# Antibody Fv variants against a DUF6503 family protein

The target was a DUF6503 family protein from Nonlabens dokdonensis, possibly a single domain of it.

Target sequence: LDGEAINLRYIAQDTIKGKTYHEIEVTFDENGGGEDHEDVFMYWINTEDFFIDYLAYSYCEEECGYRFRESENRRNLNGIIIQDYNNYKSEKSNPDLSTLDDLFEQGKLTKLSDIDLKRASFTNN

Starting Fv, numbered sequentially along each chain: VH: QVQLVQSGAEVKKPGASVKVSCKASGYTFNSFLTHWVRQAPGQRPEWMGWILLNSGLIKYSQKFQDRVNLTRDTSASTVFMELINLRFEDTAIYYCIRLDKENPWGQGTLVTVSS VL: EIVLTQSPLSLPVTLGQPASISCRSSQDVKSSNGINLLNWFQQRPGQSPRRLIYKASRRSSGVPDRFSGSGSGTDFTLRISRVEAEDIGVYYCMQSYELQFTFGQGTRLEIK

Predicted complex (target, then binder):
Amino acid sequence: LDGEAINLRYIAQDTIKGKTYHEIEVTFDENGGGEDHEDVFMYWINTEDFFIDYLAYSYCEEECGYRFRESENRRNLNGIIIQDYNNYKSEKSNPDLSTLDDLFEQGKLTKLSDIDLKRASFTNN
Amino acid sequence: QVQLVQSGAEVKKPGASVKVSCKASGYTFNSFLTHWVRQAPGQRPEWMGWILLNSGLIKYSQKFQDRVNLTRDTSASTVFMELINLRFEDTAIYYCIRLDKENPWGQGTLVTVSS
Amino acid sequence: EIVLTQSPLSLPVTLGQPASISCRSSQDVKSSNGINLLNWFQQRPGQSPRRLIYKASRRSSGVPDRFSGSGSGTDFTLRISRVEAEDIGVYYCMQSYELQFTFGQGTRLEIK
């Protein structure tokens, strides 16, 4: 993995549900500069503890769309931070990624799933 | 209400240095970017850099990077901007600010460089 | 370095009337996510500047809704729908697209 392939941009400080976040945009270069670097990510990093409370990304398959994830159940397992996610999508086929935080607060995103990260349960079959 | 309170006006000679303090009040010291911006008389503002209080992470503007030093004292909820090798054109009001939702600005510190 | 050019540089207005201030960027300030990283500041006489608008169109906390921002890419506008006496001052646009944040020259708003 090449660290030169990751681009970070500081967007702004903004709020979601009364808490303040650093907004970081992440894009990826391809070696040689192709056109398959479609994924654009946004991270909302809590200004109080520096953990990621929200993230979003774009995707293009049959249609272009966005996913918005809300973290929950953050915990520390042996020095590794683990968190679960609520996974949402935009109800509009081509919303601007910059508006997803507002749409989330307005309840206008469609929840798709829960993403629960659990320890291996090989002892509890 | 968050307030940013800066140290008082300074008069300096060319070649000296100045250190301006900016103390945050009304909240727990935490992970906020504190930006420094200056404004010479009749001129547009100039961004000088930012410091992240809890970690000490810093970014400097290219114009000032060889002469500005940003530091912090977490126990006093205070950040400092030091500008060295002062010139006449460094005469300006220096502001500390946060560019968050409330956007507080310090009251400004006039630094006058004269012989 | 991204250069921001404001027009007009001086804007006399009548109280209660609208005012518009333009900012043109020497290069596109829209991020990969489509976020326009253009800000507007107000500096009242004798006071420190304050931010009115960020992300081209979002109002900062406590900013009256008579202030609005619009535009995309390289062309941006600050609009005051009904100018009040407290709006006298100098208005600056600022780009936060590049780490070297830069300001426009300013537009002085004056009451006729």
């Amino acid at each position: 993995l090449d660290g030169e392939a990751i681009n970070l941009r500081y967007i702004a400080q903004d709020t979601i549900k009364g808490k303040t976040y650093h907004e970081i945009e992440v894009t990826f270069d391809e070696n040689g500069g192709g056109e398959d670097h479609e994924d654009v990510f946004m991270y909302w990093i809590n200004t109080e503890d520096f953990f990621i409370d929200y993230l979003a990304y774009s995707y293009c398959e049959e249609e272009c769309g966005y996913r918005f994830r809300e973290s929950e159940n953050r915990r520390n397992l042996n020095g590794i931070i683990i968190q679960d996610y609520n996974n949402y999508k935009s109800e509009k086929s081509n919303p601007d990624l910059s508006t997803l935080d507002d749409l989330f607060e307005q309840g206008k995103l469609t929840k798709l799933s829960d993403i629960d990260l659990k320890r291996a349960s090989f002892t509890n079959n | 209400q968050v307030q940013l309170v800066q140290s008082g006006a300074e008069v300096k000679k060319p070649g000296a240095s100045v250190k301006v303090s900016c103390k945050a009040s009304g909240y727990t010291f935490n992970s906020f970017l504190t930006h420094w911006v200056r404004q010479a008389p009749g001129q547009r503002p100039e961004w000088m850099g930012w410091i992240l209080l809890n970690s000490g992470l810093i970014k400097y503007s290219q114009k000032f990077q060889d002469r500005v030093n940003l530091t912090r004292d977490t126990s006093a909820s205070t950040v400092f901007m030091e500008l060295i090798n002062l010139r006449f054109e460094d005469t300006a009001i220096y502001y500390c600010i946060r560019l968050d939702k409330e956007n507080p600005w310090g009251q400004g510190t006039l630094v006058t460089v004269s012989s | 370095e991204i250069v921001l050019t404001q027009s007009p540089l001086s804007l006399p207005v009548t109280l209660g009337q609208p005012a518009s201030i333009s900012c043109r960027s020497s290069q596109d300030v829209k991020s990969s996510n489509g976020i326009n990283l253009l800000n507007w500041f107000q500096q009242r006489p004798g006071q420190s500047p304050r931010r009115l608008i960020y992300k081209a169109s979002r109002r900062s906390s406590g900013v009256p809704d008579r202030f609005s921002g619009s535009g995309s890419g390289t062309d941006f506008t600050l609009r005051i729908s009904r100018v009040e006496a407290e709006d006298i001052g100098v208005y600056y646009c600022m780009q936060s697209y590049e780490l070297q944040f830069t300001f426009g020259q300013g537009t002085r708003l004056e009451i006729k």

All structures and binding outcomes described here were computed, and none was measured in an assay.

## The light-chain loops and the acidic surface

Round 1 combined heavy-chain Leu99Ser with light-chain Asn33Lys, Ile35Val and Leu37Trp. Asn33 had hydrogen-bonded to target Glu25, Ile35 and Leu37 had rested on target Ile11, and Leu99 had grazed target Gln13. According to the prediction, the variant bound far worse than the starting design, which remained the current lead. No reliable pose emerged, but resizing both side chains over Ile11 may have spoiled their fit.

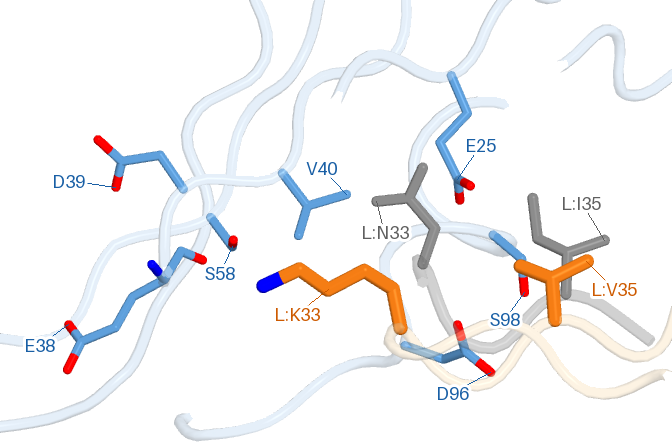
Light-chain Asn33Lys and Ile35Val are overlaid on the earlier pose near target Glu25, Val40 and Ser98, with old side chains gray, new ones orange and target residues blue. Each close-up shows one of several predicted models, with close polar atoms joined by dashes; only those that persist from model to model count as bonds in the text.

Round 2 introduced light-chain Asn33Ser, Gly34Ser, Leu37Glu and Lys55Gly. Beside the Asn33 and Leu37 contacts, Gly34 had brushed target Asp96, and Lys55 had formed salt bridges with target Asp14 and Glu23. Predicted binding was greatly diminished. The pose was uncertain, though removing a positive charge and adding a negative one plausibly suited this acidic surface poorly.

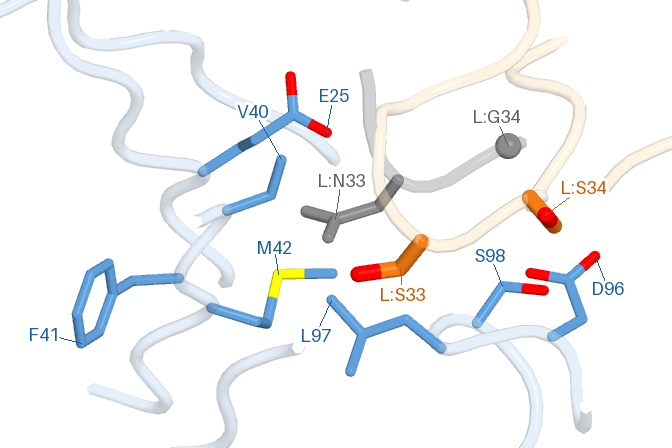
Light-chain Asn33Ser and Gly34Ser are overlaid on the earlier pose near target Glu25, Asp96 and Leu97.

Round 3 joined heavy-chain Phe32Leu and Leu99Met to light-chain Ser32Gly and Lys55Tyr. Phe32 and Leu99 had made only glancing contacts, Ser32 had bonded to target Glu25 through its backbone, and Lys55 had supplied its salt bridges. Per the model, the set probably impaired recognition. Its placement was unresolved, leaving the lost lysine charge as one possible cause.

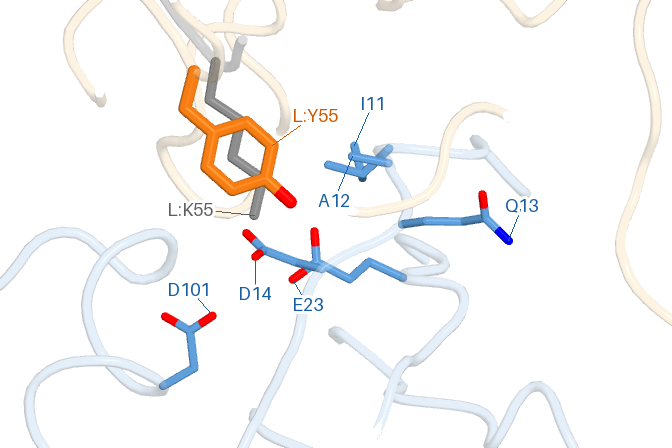
Light-chain Lys55Tyr is overlaid on the earlier pose near target Asp14 and Glu23.

Round 4 tested heavy-chain Ser31Gln and Lys101Asn with light-chain Arg58His. Ser31 had hydrogen-bonded to the backbone of target Thr47, Lys101 had skimmed target Thr15, and Arg58 had paired with target Asp14, Asp101 and Asp102. The variant was predicted to bind far worse than the current lead and had no dependable pose. Histidine, shorter and mostly neutral, probably could not replace arginine among these carboxylates.

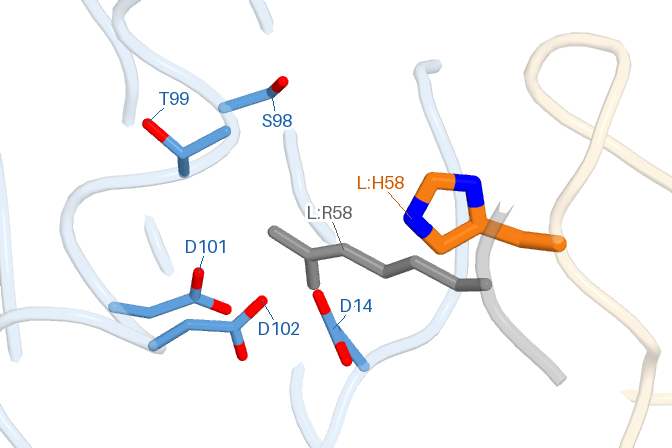
Light-chain Arg58His is shown with target Asp14, Asp101 and Asp102.

Round 5 brought together heavy-chain Leu53Pro, Asn54Gly and Leu57Ser, at CDR-H2 positions without stable target contacts, and light-chain Asn33Met. Asn33 had bonded to target Glu25 through both backbone and side chain while lying against target Val40 and Leu97. Predicted binding was greatly enhanced, and all these mutations entered the current lead.

Met33 gave up the side-chain bond but kept the backbone one and reached target Met42, suggesting that this partly hydrophobic site suited a flexible nonpolar residue. The CDR-H2 positions still made no lasting contact, yet heavy-chain Phe32 and Trp50 now met target Thr20 and Tyr10, respectively, and the heavy-chain Leu33 backbone bonded to target Gln13. Loop reshaping may therefore have contributed too.

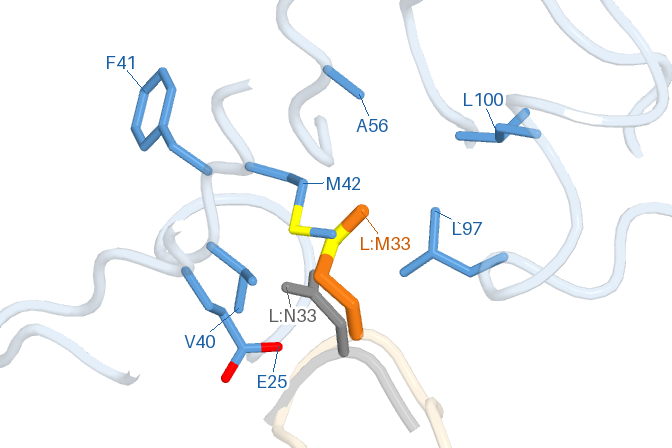
Light-chain Asn33Met is shown with target Glu25, Val40, Met42 and Leu97.

Round 6 comprised heavy-chain Ser31Gly and Asp100Asn with light-chain Ser31Asp and Arg58Lys. In that order, the original residues had hydrogen-bonded to target Thr47, Gln13 and Glu25 and bridged the target aspartates. Per the model, recognition was probably severely impaired. No pose was trustworthy, but Asp31 may have repelled Glu25, and lysine lacks arginine's broad hydrogen-bonding group.

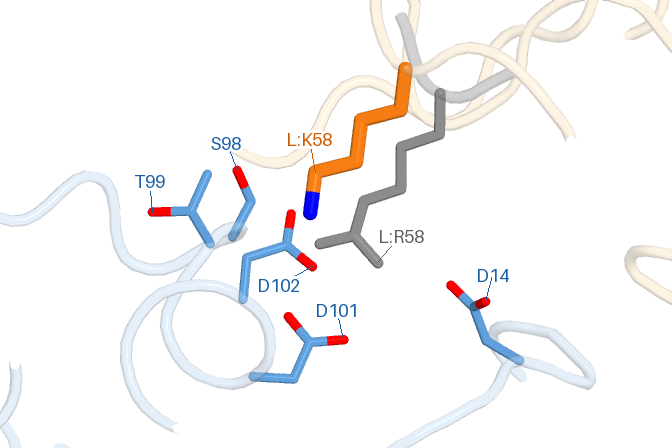
Light-chain Arg58Lys is overlaid on the earlier pose near target Asp14, Asp101 and Asp102.

Round 7 paired heavy-chain Phe32Tyr with light-chain Met33Arg and Arg58Glu. Phe32 had leaned on target Thr20 and Thr47, Met33 on target Val40 and Met42, and Arg58 had faced the aspartate cluster. The prediction placed the variant far below the current lead, without a settled pose. Charge reversal beside the aspartates was a likely liability, as was a charge at the methionine site.

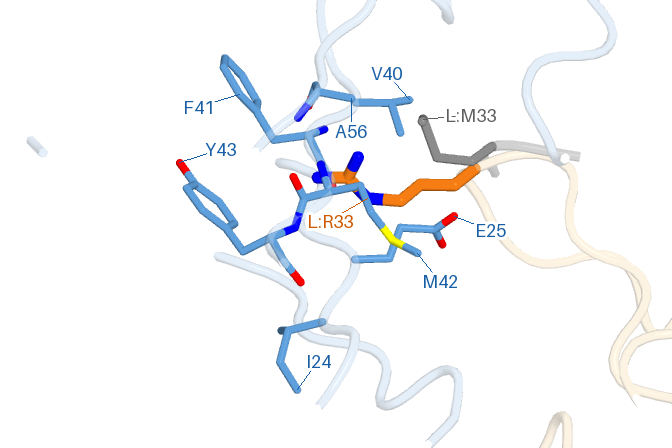
Light-chain Met33Arg is overlaid on the earlier pose near target Glu25, Val40 and Met42.

## CDR-H1 and the Thr47 loop

Round 8 made heavy-chain Ser31Thr and Leu52Gly with light-chain Leu37Tyr and Arg58Tyr. Ser31 and Leu52 had touched target Phe50, Leu37 had covered target Ile11, and Arg58 had held its salt bridges. Computed binding fell sharply, and the complex could not be placed with confidence. Losing both the arginine charge and the leucine packing may have been responsible.

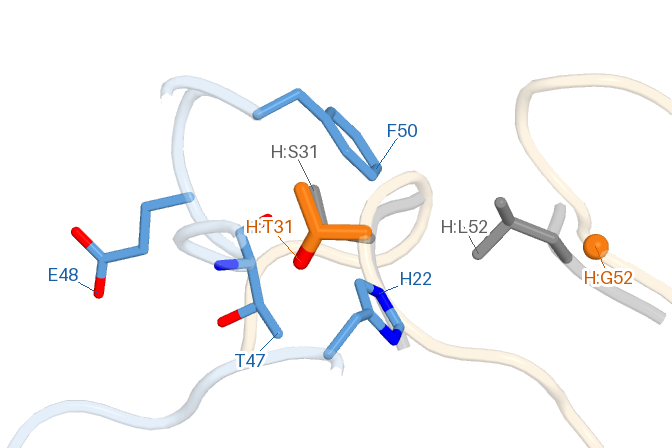
Heavy-chain Ser31Thr and Leu52Gly are overlaid on the earlier pose near target Thr47 and Phe50.

Round 9 combined heavy-chain Ser31Tyr, Leu33Asn and Lys101Tyr with light-chain Tyr97Asp. Ser31 had bonded to target His22 and Thr47, Leu33 had lain against target Tyr10, Lys101 had been peripheral, and Tyr97 had packed against and bonded to target Arg9. Per the model, recognition probably suffered greatly. No clear pose was obtained, but any attraction between Asp97 and Arg9 apparently failed to offset the other changes.

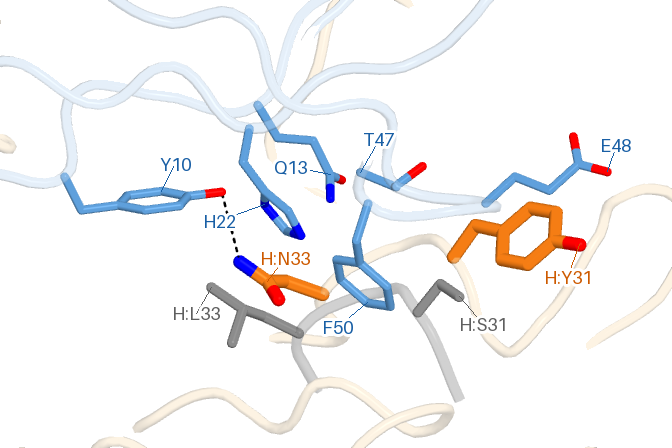
Heavy-chain Ser31Tyr and Leu33Asn are shown with target Tyr10, His22 and Thr47.

Round 10 introduced heavy-chain Ser31Met and Phe32Tyr, where the old residues had adjoined target Thr47, with light-chain Ser31Gly and Tyr54Arg, where they had hydrogen-bonded to target Glu25 and Asp14, respectively. The variant was predicted to bind far worse than the current lead. Its pose was indeterminate, although removing both light-chain hydroxyls could have cost more than the added positive charge returned.

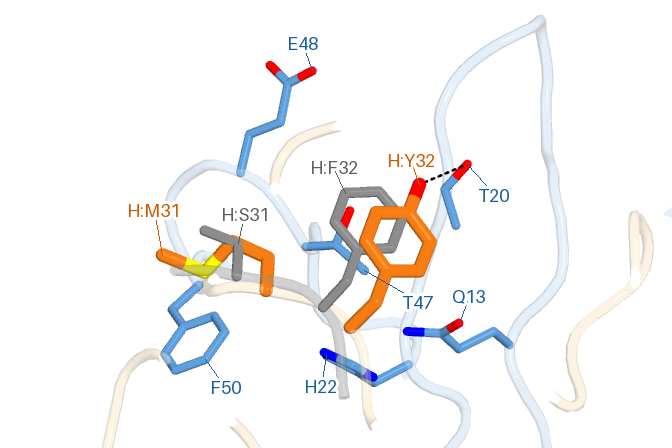
Heavy-chain Ser31Met and Phe32Tyr are shown with target Thr20, Thr47 and Phe50.

Round 11 tested heavy-chain Ser31Asn and Ile58Thr with light-chain Ser32Gly. Ser31 had engaged target His22, Thr47 and Phe50, Ile58 had made no persistent contact, and Ser32 had touched target Glu25 and Val40. Predicted binding was enhanced, and the variant became the current lead.

Asn31 retained the serine's contacts and added a hydrogen bond to the backbone of target Glu48, perhaps through its longer polar side chain. Gly32 lost Val40 but kept its backbone bond to Glu25, and light-chain Ile35 reached target Met42. The individual contributions were not separated.

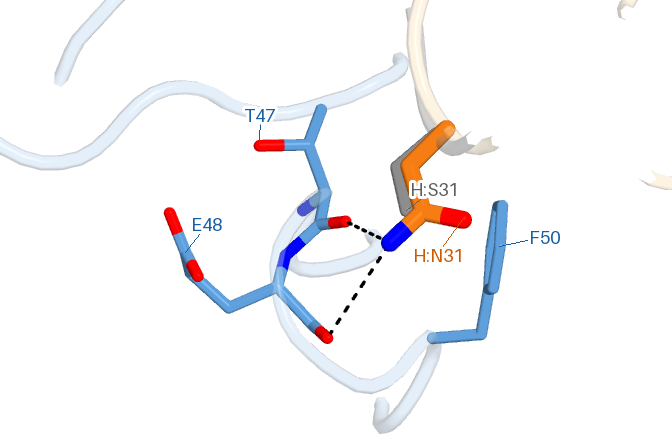
Heavy-chain Ser31Asn is shown with target Thr47, Glu48 and Phe50.

## Contacts along the strand from Arg9 to Thr15

Round 12 joined heavy-chain Leu52Val and Lys101Pro to light-chain Tyr54Phe. Leu52 and Lys101 had only grazed the target, whereas Tyr54 had hydrogen-bonded to target Asp14. Per the model, the set probably weakened recognition greatly. Pro101 settled against target Gln13 and Asp14, but Phe54 kept only its packing, and heavy-chain Asp100 lost its bond to Gln13. The new nonpolar contacts seemingly did not replace the hydrogen bonds.

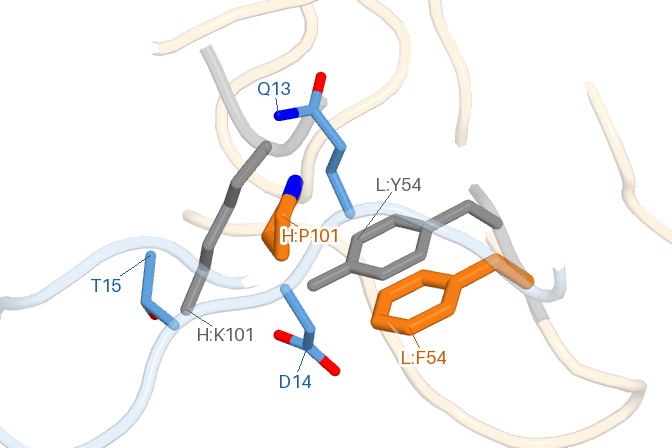
Heavy-chain Lys101Pro and light-chain Tyr54Phe are shown with target Gln13, Asp14 and Thr15.

Round 13 comprised heavy-chain Phe32Ile and Leu33Phe with light-chain Arg58Gly and Tyr97Leu. The old residues had contacted, in order, target Thr20 and Thr47, Tyr10 and Gln13, the aspartates, and Arg9. According to the prediction, the variant bound far worse than the current lead. Ile32 lost Thr20, Phe33 gained target His22 but lost the Gln13 bond, and Leu97 lost the side-chain bond to Arg9. Gly58 left the aspartates without its salt bridges, probably a major cost.

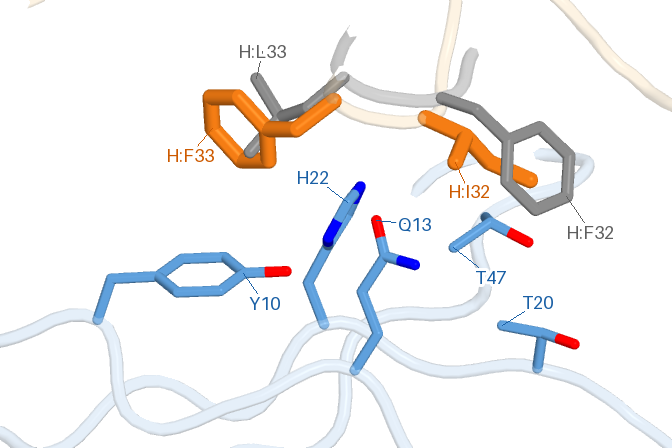
Heavy-chain Phe32Ile and Leu33Phe are shown with target Tyr10, Gln13, Thr20 and His22.

Round 14 made heavy-chain Leu52Ala with light-chain Lys55Leu and Tyr97Arg. Leu52 had brushed target His22 and Phe50, Lys55 had paired with target Asp14 and Glu23, and Tyr97 with target Arg9. Modelled binding was greatly diminished. Leu55 exchanged the salt bridges for packing against target Ile11 and Ala12, Arg97 put a positive charge beside Arg9, and heavy-chain Leu33 lost its contacts. Poorer charge complementarity was a likely explanation.

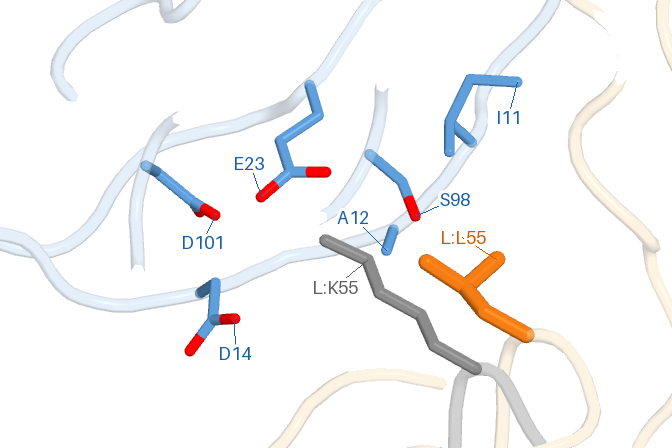
Light-chain Lys55Leu is shown with target Ile11, Ala12, Asp14 and Glu23.

Round 15 combined heavy-chain Thr28Ser and Leu99Phe, at marginal contacts, with light-chain Leu37Pro and Tyr97Val, where the old residues had covered target Ile11 and Arg9. Per the model, recognition was probably badly impaired. No credible pose resulted, but proline may have distorted CDR-L1, and valine offered no hydroxyl to Arg9.

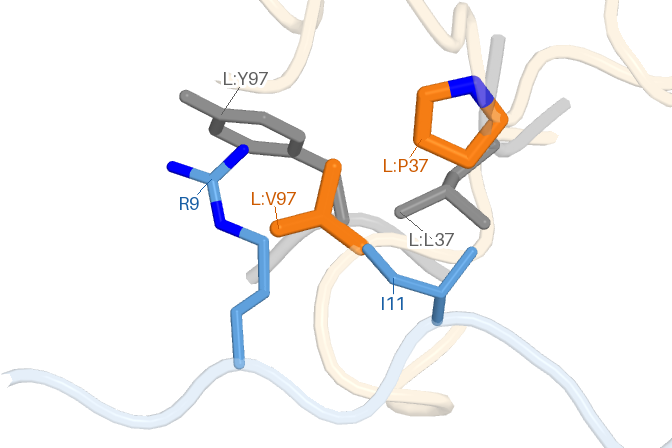
Light-chain Tyr97Val and Leu37Pro are shown with target Arg9 and Ile11.

## The CDR-H1 and CDR-L1 contacts

Round 16 tested heavy-chain Phe32Tyr with light-chain Ser31Thr, Ile35Tyr and Phe101Tyr. Phe32 had rested on target Thr20 and Thr47, Ser31 had bonded to target Glu25, Ile35 had touched target Ile11, Met42 and Ser98, and Phe101 had lacked a steady contact. The variant was predicted to bind better than the current lead and replaced it.

Tyr32 added hydrogen bonds to target Thr47 and Glu48, while Thr31 kept the Glu25 bond and gained packing against target Arg9 and Ile11. Tyr35 had the same partners as before, and Tyr101 had none. Extending contacts while preserving the old ones probably helped. Phe32Tyr had also appeared in rounds 7 and 10, where accompanying mutations may have masked any benefit.

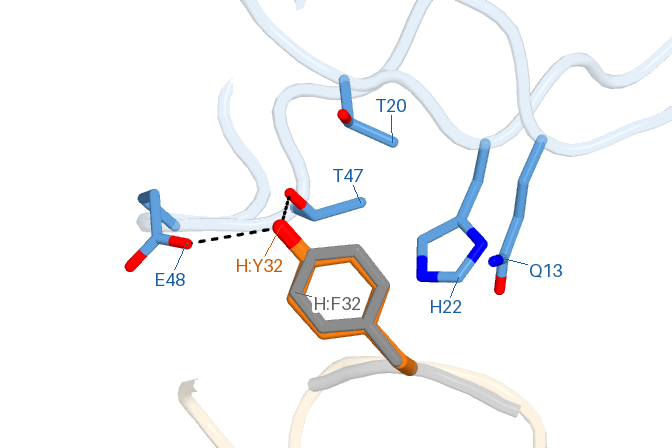
Heavy-chain Phe32Tyr is shown with target Thr20, Thr47 and Glu48.

Round 17 introduced heavy-chain Asn31Arg, Leu33Tyr and Leu99Asn. Asn31 had bonded to target His22 and Thr47, Leu33 had engaged target Tyr10 and Gln13, and Leu99 had skimmed Gln13. Predicted binding dropped steeply. The pose was unresolved, though the larger residues may have crowded CDR-H1.

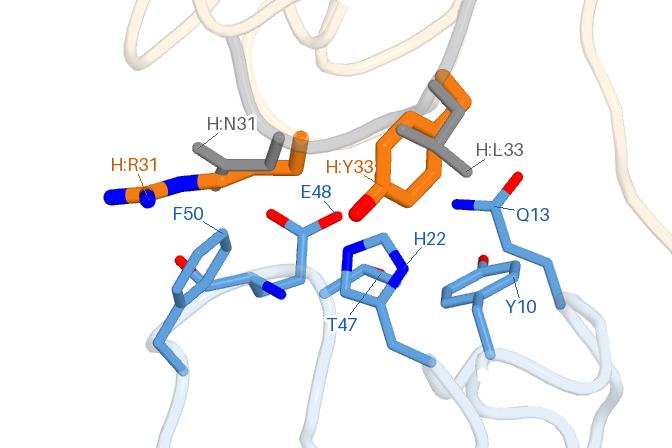
Heavy-chain Asn31Arg and Leu33Tyr are shown with target Tyr10, Gln13, His22 and Thr47.

## What the predictions favored

The best design carried the mutations of rounds 5, 11 and 16. It had a confidently modelled interface and was predicted to bind far better than the starting Fv.

Resulting sequence: VH: QVQLVQSGAEVKKPGASVKVSCKASGYTFNNYLTHWVRQAPGQRPEWMGWILPGSGSTKYSQKFQDRVNLTRDTSASTVFMELINLRFEDTAIYYCIRLDKENPWGQGTLVTVSS VL: EIVLTQSPLSLPVTLGQPASISCRSSQDVKTGMGYNLLNWFQQRPGQSPRRLIYKASRRSSGVPDRFSGSGSGTDFTLRISRVEAEDIGVYYCMQSYELQYTFGQGTRLEIK

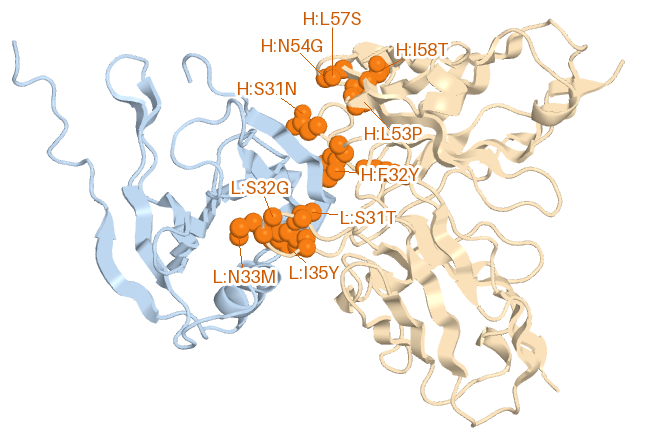
The whole complex is shown with the target pale blue, the Fv pale orange and side chains that differ from the start as orange spheres.

Because mutations always came in groups, the preferences at single positions remained inferences. On the light chain, the predictions favored positive Lys55 and Arg58 against target Asp14, Glu23, Asp101 and Asp102. They also favored hydroxyl-bearing Tyr54, Tyr97 and Thr31 at target Asp14, Arg9 and Glu25, respectively. Met33, Tyr35 and Leu37 supplied hydrophobic cover for target Ile11, Val40 and Met42, while the Gly32 and Met33 backbone held Glu25.

On the heavy chain, they favored a compact polar Asn31 and a hydrogen-bonding aromatic Tyr32 at the target's Thr47 loop, aliphatic Leu33 against target Tyr10, and Asp100 bonded to target Gln13.

The predictions disfavored sets that replaced light-chain Lys55 or Arg58, even with lysine for arginine, placed like charges together, removed bonding hydroxyls without a polar substitute, or put long or bulky side chains at heavy-chain position 31 or rings at heavy-chain position 33.